Designing a nanobody against profilin

The target was profilin from the TACK group.

Target sequence: MAQQTKKQLVHDLDFDLIFECSDSIRFVGICTTHGQLLDAKYRNGISPLLSDSGLQFSVMKSSIRHATRLDPEGNLGKPEYSITSYENVKRATIPIDSHLLLLVSFEKKADEGVIMKKILEIIKFSS

Starting nanobody, numbered sequentially along the chain like the target: QVKLQESGGGLVQPGESLTLSCAVSVRLSSISYFGWYRQAPGKQREMVASIDDDGGTNYLDSVKGRFTVSRDNTKNTVKLQMNSLKPEDTAIYYCNALRVRNGRLKFYWGQGTQVTVSS

The two are predicted to dock like this:
């Protein structure tokens, strides 16, 4: 009976829950650590800043940056997230298991500390 | 619901090979990726190999060159070919599937199959 029937929702992730973390969130996506985009969604009414091919390149670059942040000696533990602040947008990369990355972009003025805290709470409950 | 059932485990000698199979209750094309994980006694579960819907693969460093993951759409199965097995590969092996649809990620797990490599 230990580790018994796990609730499906505890292990699942819904992009709508991520969007609910802040009205400033523009985009949520999920990719493999190899850079393959599996799914992506913009908030209703948001015009993408990147073309389709630009998004694919950006996803690939995000996976490469994640790989460079792994500590080869393992002393730092696993990375929990990274944020890049561009002139027009902020983007976060959040590993959600050993080979999946959650990608979130949000408005430049958003408080990324608050957003990341909420996202990490959702991810912990989903795992 | 997606159901996964592993088979092909067993007891083998070092250097031998095994092929694990994972039967999938839905068409493979409806699944975003498949993974093989393993868990040895007293250790945390670790990813061993994965295969995406476009054929991209990833492997744990310690199994690269020895293990190969593949899909068999005809039999609706995912396979893990394990060559040059070592005692360190002894574990319960689990098939995992990720379905991503309309911003929803759902993970499914099989019940596992035991692989034992005698020392």
């Amino acid at each position: 009976m230990a580790q018994q029937t796990k609730k499906q929702l505890v292990h699942d992730l819904d992009f709508d829950l991520i969007f609910e973390c802040s009205d400033s969130i523009r985009f949520v996506g999920i990719c493999t650590t190899h850079g393959q985009l599996l799914d992506a969604k913009y908030r209703n009414g948001i015009s993408p800043l990147l073309s389709d091919s630009g998004l694919q390149f950006s996803v690939m670059k995000s996976s490469i940056r994640h790989a460079t942040r792994l500590d080869p000696e393992g002393n730092l533990g696993k990375p929990e997230y990274s944020i890049t602040s561009y002139e027009n947008v902020k983007r976060a990369t959040i590993p959600i298991d050993s080979h999946l990355l959650l990608l979130v972009s949000f408005e430049k003025k958003a408080d990324e500390g608050v957003i990341m805290k909420k996202i990490l709470e959702i991810i912990k409950f989903s795992s | 619901q997606v159901k996964l059932q592993e088979s092909g485990g067993g007891l083998v000698q070092p250097g031998e090979s095994l092929t694990l199979s994972c039967a999938v209750s839905v068409r493979l094309s409806s699944i975003s990726y498949f993974g093989w994980y393993r868990q040895a006694p007293g250790k945390q579960r670790e990813m061993v190999a994965s295969i995406d819907d476009d054929g991209g693969t990833n492997y744990l460093d310690s199994v690269k060159g020895r293990f190969t993951v593949s899909r068999d759409n005809t039999k609706n199965t995912v396979k893990l070919q394990m060559n040059s097995l070592k005692p360190e590969d002894t574990a319960i092996y689990y098939c995992n599937a990720l379905r991503v649809r309309n911003g929803r990620l759902k993970f499914y797990w099989g019940q596992g199959t035991q692989v034992t490599v005698s020392s």

All structures and binding outcomes here were computed, and none was tested by experiment.

The first trial changed the starting design by Y33E/D54R, and the predicted result was enhanced binding. In CDR1, Glu33 kept the hydrogen bond and packing that Tyr33 had made with target His99, and a carboxylate is a plausible partner for a histidine ring. In CDR2, Arg54 still lay against target Gln36 but lacked the hydrogen bond of Asp54. Binder Val100 also gained contact with target Leu38. Neither change could be credited alone, and both were kept in the template, the best design so far, on which each new trial was built.

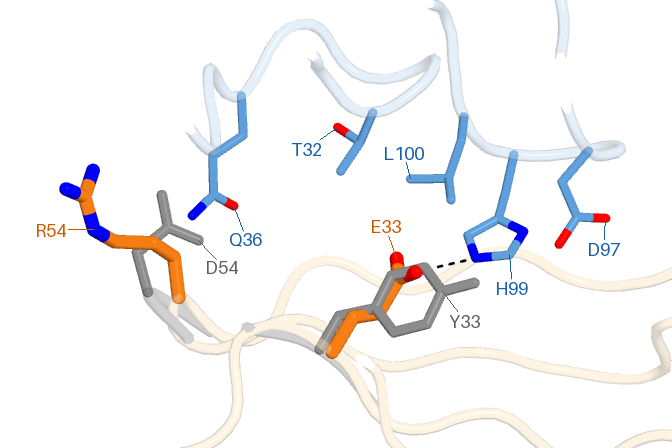
Y33E/D54R beside target Gln36 and His99, with old side chains in gray, new ones in orange and target residues in blue. The close-ups each come from a single predicted structure, whose polar contacts are dashed; the description keeps to bonds found in a majority of the models.

With L105W/F107H, the template was predicted to remain by far the better binder. Both changes fell in CDR3. Leu105 had packed against target Leu13, Phe15 and Ile30 and formed a backbone hydrogen bond with Leu13, while Phe107 had rested against target residues 10 to 12 and Leu100. The variant could not be placed reliably on the target. Tryptophan may have been too bulky for the first site, or histidine too polar for the second.

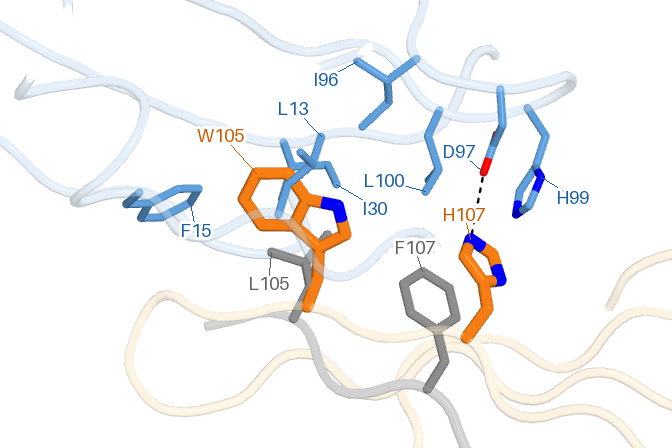
L105W/F107H with target Leu13, Phe15, Ile30 and Leu100.

Modelling placed E33H/L105P far below the template, again without a dependable binding position. Histidine removed the carboxylate that had bonded to target His99. Proline, which has no backbone NH to donate, replaced the leucine that had paired with the backbone of target Leu13. Either change, or their combination, could have been responsible.

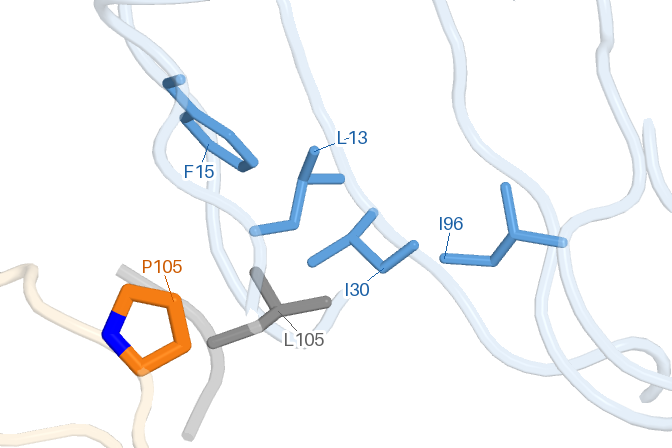
L105P near target Leu13, Phe15 and Ile30, with the variant laid onto the template's pose.

The binder was next changed by D53T/L105F, and a large impairment of binding was predicted. Asp53 in CDR2 had hydrogen-bonded to target Gln36, but the new contacts were uncertain because the model settled on no clear arrangement. Phenylalanine was the second aromatic residue at position 105 to accompany such a result, suggesting that a rigid ring fitted poorly among target Leu13, Phe15 and Ile30, although the threonine could also have contributed.

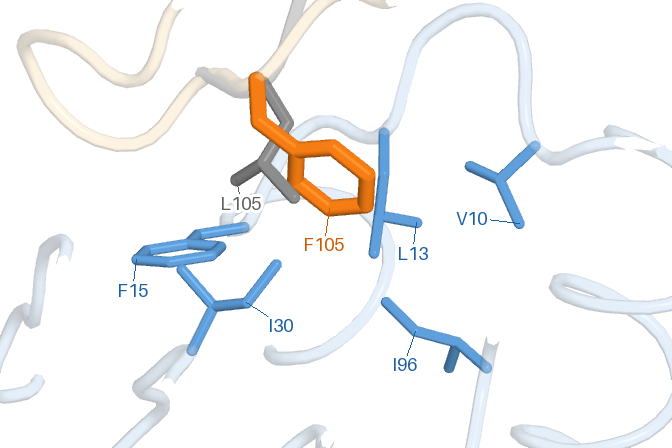
L105F with target Leu13, Phe15 and Ile30.

With D52S/N58F/L105P, the template was outperformed in predicted binding. In CDR2, Ser52 hydrogen-bonded to target Gln36, which Asp52 had only packed against, and Phe58 laid its ring against target His34, which Asn58 had merely grazed. The binder shifted, and Pro105 met target His11 and Leu100 in place of the leucine's former partners. Binder Ser32 and Leu98 reached target Leu38, and Asn102 paired its backbone with that of target Phe15. Meanwhile, binder Tyr37 and Asp53 lost their hydrogen bonds to target Asp97 and Gln36, and Glu33 no longer packed against target His99.

All three changes were carried forward. Proline at 105 had now appeared in both a much poorer design and an improved one, so its effect probably depended on the accompanying changes.

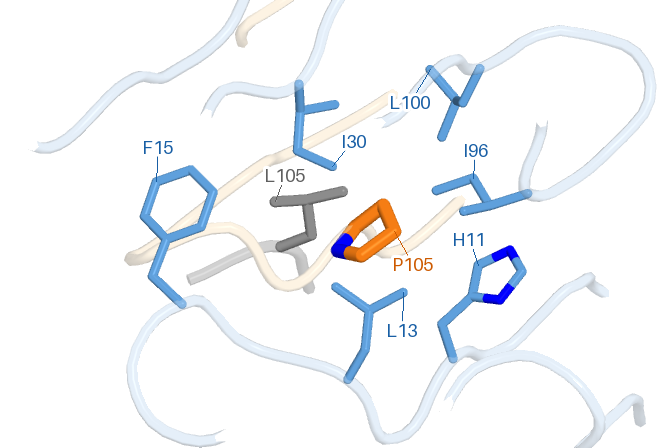
L105P with target His11, Leu13, Phe15, Ile30 and Leu100.

The prediction for S52N/G56L fell far below the template. Asn52 preserved the hydrogen bond to target Gln36, which Leu56, like the glycine before it in CDR2, hardly reached. Binder Glu33 gained a hydrogen bond to target His34, and Ser32 lost contact with target Leu38. These small differences did not explain so large a drop.

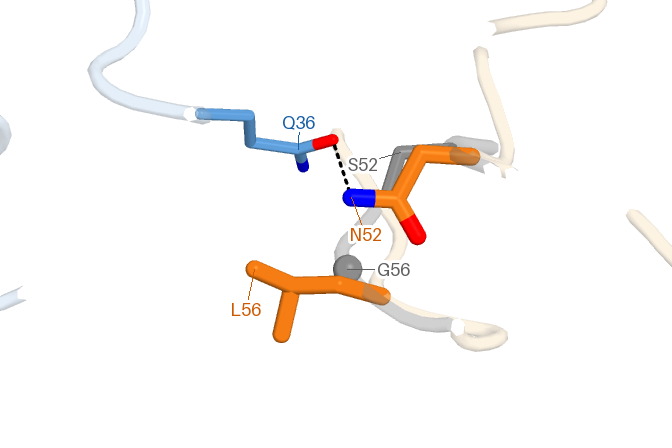
S52N/G56L beside target Gln36.

Changing the binder by F58M/F107L greatly impaired predicted binding. Phe58 had packed against target His34 and Phe107 against target Leu100, and without them no credible complex emerged. Both replacements were still hydrophobic, which suggested that the flat shape of a ring mattered at one or both sites.

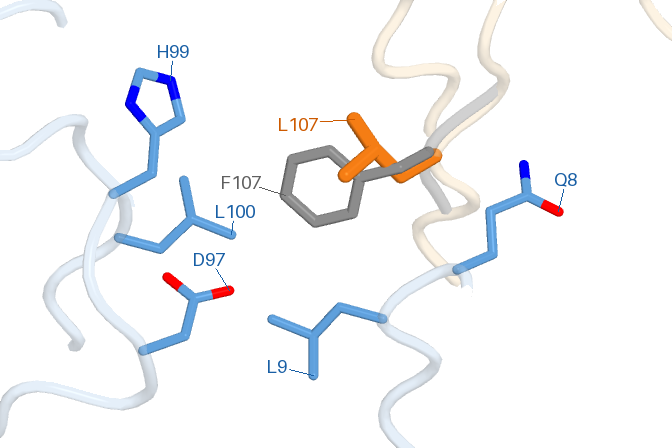
F107L near target His99 and Leu100, with the variant laid onto the template's pose.

With L28V/S32N in CDR1, the variant was predicted to outperform the template. Neither leucine nor valine at position 28 made steady contact with the target. Ser32 had packed against target Leu38, whereas Asn32 hydrogen-bonded to its backbone, and binder Pro105 gained contact with target Ile30. The longer reach of the asparagine amide offered a plausible explanation, although an indirect effect of Val28 could not be excluded. Both changes joined the template.

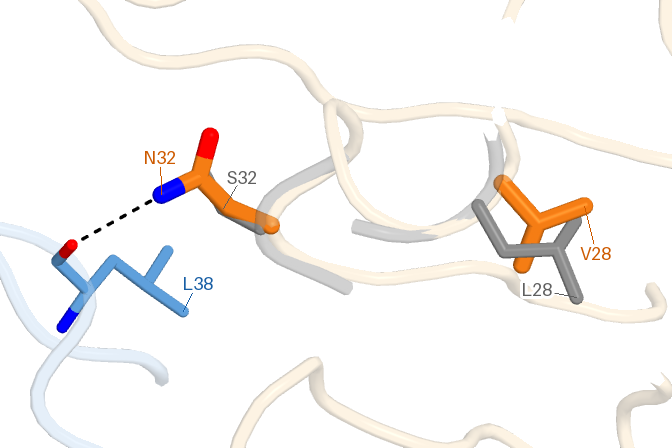
L28V/S32N with target Leu38.

Computation ranked G56T/V100L below the template. Thr56 packed against target Gln36 and hydrogen-bonded to it through its own backbone, where glycine had scarcely made contact. In CDR3, the new leucine added target Ile30 to the valine's partners, Leu38 and Asp39, and binder Leu98 reached target Leu100. However, binder Asn102 lost its backbone hydrogen bond to target Asp39, and Pro105 lost Ile30. The longer side chain at 100 may have gained its contact by displacing neighbors in the loop.

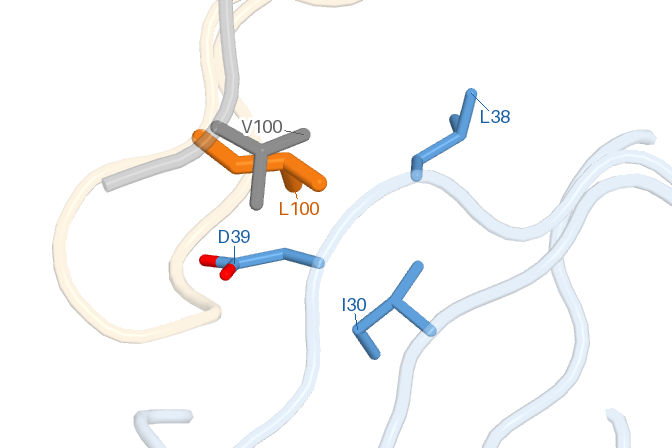
V100L with target Ile30, Leu38 and Asp39.

The binder was then changed by G56S/R104N, with a severe loss of predicted binding and no trustworthy placement. Gly56 had offered little contact, but Arg104 in CDR3 had formed a salt bridge with target Asp14, hydrogen-bonded to the backbone of target Asp12 and packed against both. Short, neutral asparagine could not supply that charge or reach. Yet every replacement of Gly56 had also come with a decline, so the serine remained a possible cause.

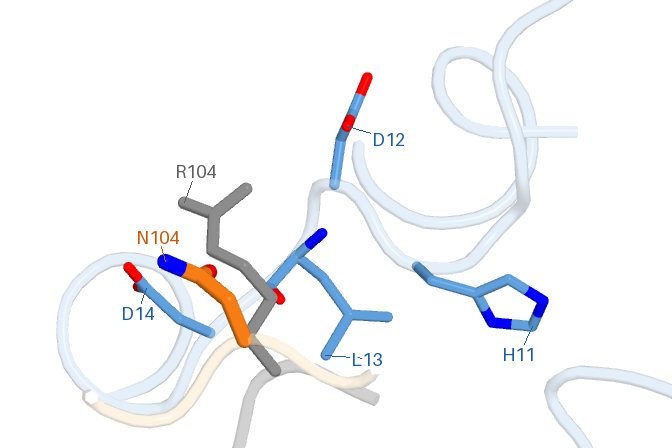
R104N near target Asp12 and Asp14, with the variant laid onto the template's pose.

Against L98A/F107V, the template was expected to be much the better binder. Both CDR3 side chains became smaller. Ala98 only brushed target Leu38, against which leucine had packed, and Val107 made no steady contact where phenylalanine had covered target His99 and Leu100. Binder Asn102, Arg104 and Pro105 also lost links to target Asp16, Asp12 and Ile30, respectively. New contacts from binder Tyr37, Met47 and Val100 evidently did not compensate, suggesting that the loop needed hydrophobic bulk at one or both ends.

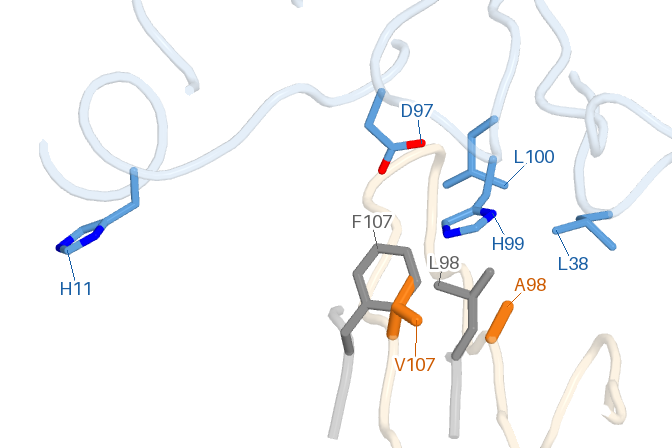
L98A/F107V with target Leu38, His99 and Leu100.

The models put V100L/G103L below the template. Binder Leu100 again reached target Ile30, this time losing Asp39. Gly103 had hydrogen-bonded to target Asp39 through its backbone, whereas Leu103 packed against target Leu13, Asp14, Phe15 and Ile30. The binder shifted and gained contacts with target His34 and Gln36, but Asn32 and Glu33 lost their hydrogen bonds to target Leu38 and His99, and framework Met47 left His99. As in the earlier V100L trial, extra hydrophobic packing seemed a poor exchange for existing hydrogen bonds.

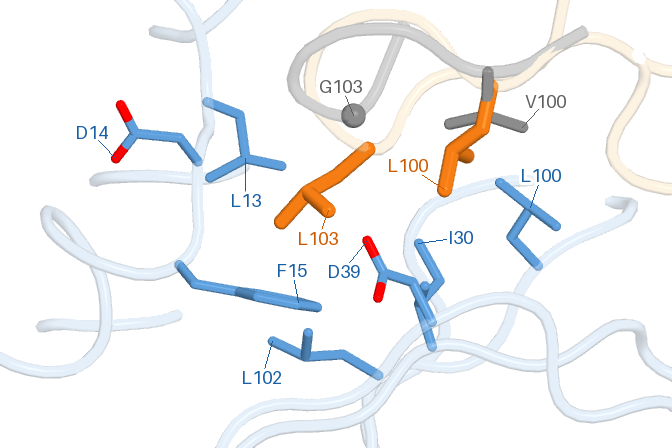
V100L/G103L with target Leu13, Phe15, Ile30 and Asp39, the old binder being laid onto the new pose.

When the binder was changed by S52R/N102Y, predicted binding was sharply impaired. Ser52, by now only just in contact with target Gln36, gave way to an arginine that bonded to the backbone of target Gly35. Asn102 had hydrogen-bonded to target Phe15, Asp16 and Asp39, whereas Tyr102 made a backbone hydrogen bond to target Asp52 in a different binding orientation. One or both larger side chains may have been incompatible with the template's fit.

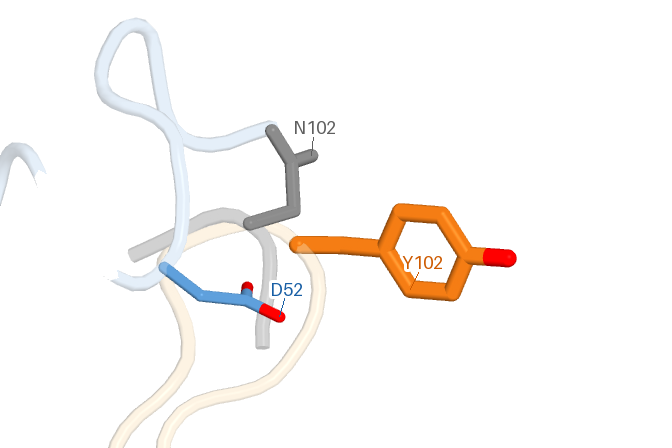
N102Y with target Asp52, the old binder being laid onto the new pose.

With N32L/R54I, the template was predicted to stay far ahead, and the variant had no well-defined position on the target. Leucine lacked the amide through which Asn32 had bonded to the backbone of target Leu38, while Arg54 had only skimmed target Leu37. The missing hydrogen bond was the more obvious explanation, but the two changes were not separated.

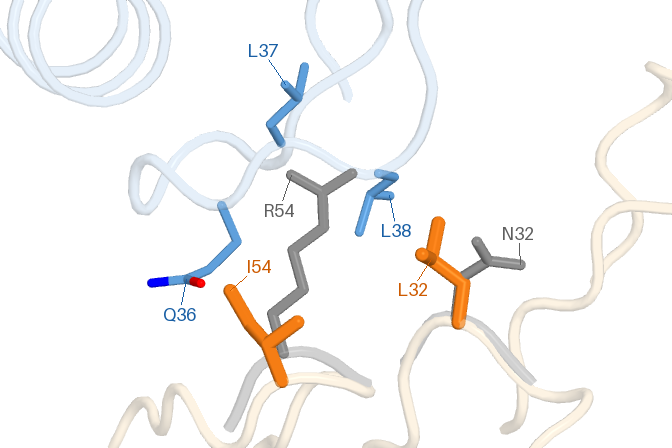
N32L/R54I near target Leu37 and Leu38, with the variant laid onto the template's pose.

Prediction placed F58M/R104Q far below the template, with no convincing complex. Methionine again removed the ring that had rested against target His34. Glutamine was longer than the asparagine tried at 104, but it was equally unable to form a salt bridge with target Asp14. The result fitted a need for the ring, the charge or both.

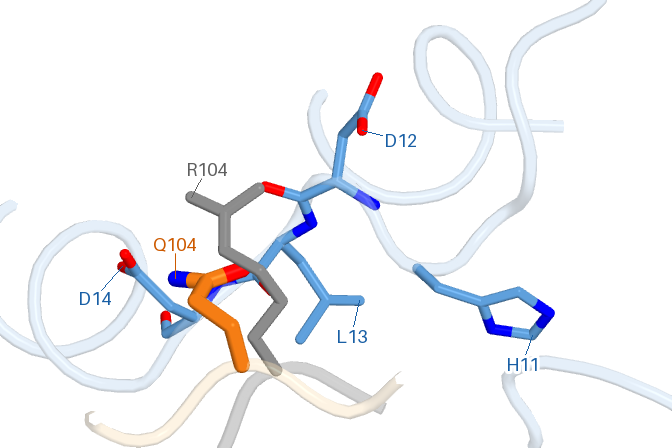
R104Q near target Asp12 and Asp14, with the variant laid onto the template's pose.

The best design overall carried L28V/S32N/Y33E/D52S/D54R/N58F/L105P. It was predicted to bind far better than the starting nanobody, and its interface was modelled with confidence.

Final sequence: QVKLQESGGGLVQPGESLTLSCAVSVRVSSINEFGWYRQAPGKQREMVASISDRGGTFYLDSVKGRFTVSRDNTKNTVKLQMNSLKPEDTAIYYCNALRVRNGRPKFYWGQGTQVTVSS

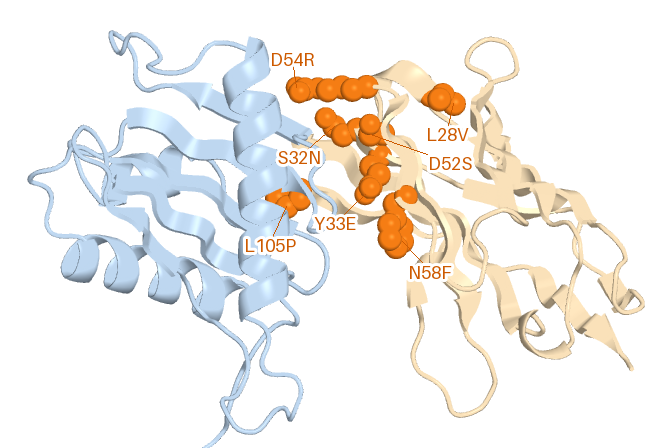
The whole final complex, with the target in pale blue, the binder in pale orange and side chains that differ from the start as orange spheres.

For this profilin, the predictions favored an interface carried mainly by CDR3. Its hydrophobic contacts came from Leu98 against target Leu38, Val100 against Leu38 and Asp39, Pro105 against His11, Ile30 and Leu100, and aromatic Phe107 against His99 and Leu100. The target's acidic residues were met by a compact amide at Asn102, bonding to Asp16 and through its backbone to Phe15 and Asp39, by the backbone of Gly103 at Asp39, and by positively charged Arg104 at Asp12 and Asp14. Outside CDR3, the favored partners were an amide at 32 for the backbone of target Leu38, a carboxylate at 33 and framework Met47 for target His99, and an aromatic ring at 58 for target His34.

The predictions disfavored designs that enlarged Ser52, Gly56, Val100, Asn102 or Gly103, shrank Leu98, neutralized Arg104, made position 32 hydrophobic or replaced either Phe58 or Phe107. Aromatic residues at 105 also fared poorly, and proline there was favored only once Ser52 and Phe58 accompanied it. Because every trial combined changes, these preferences remained inferences about individual positions.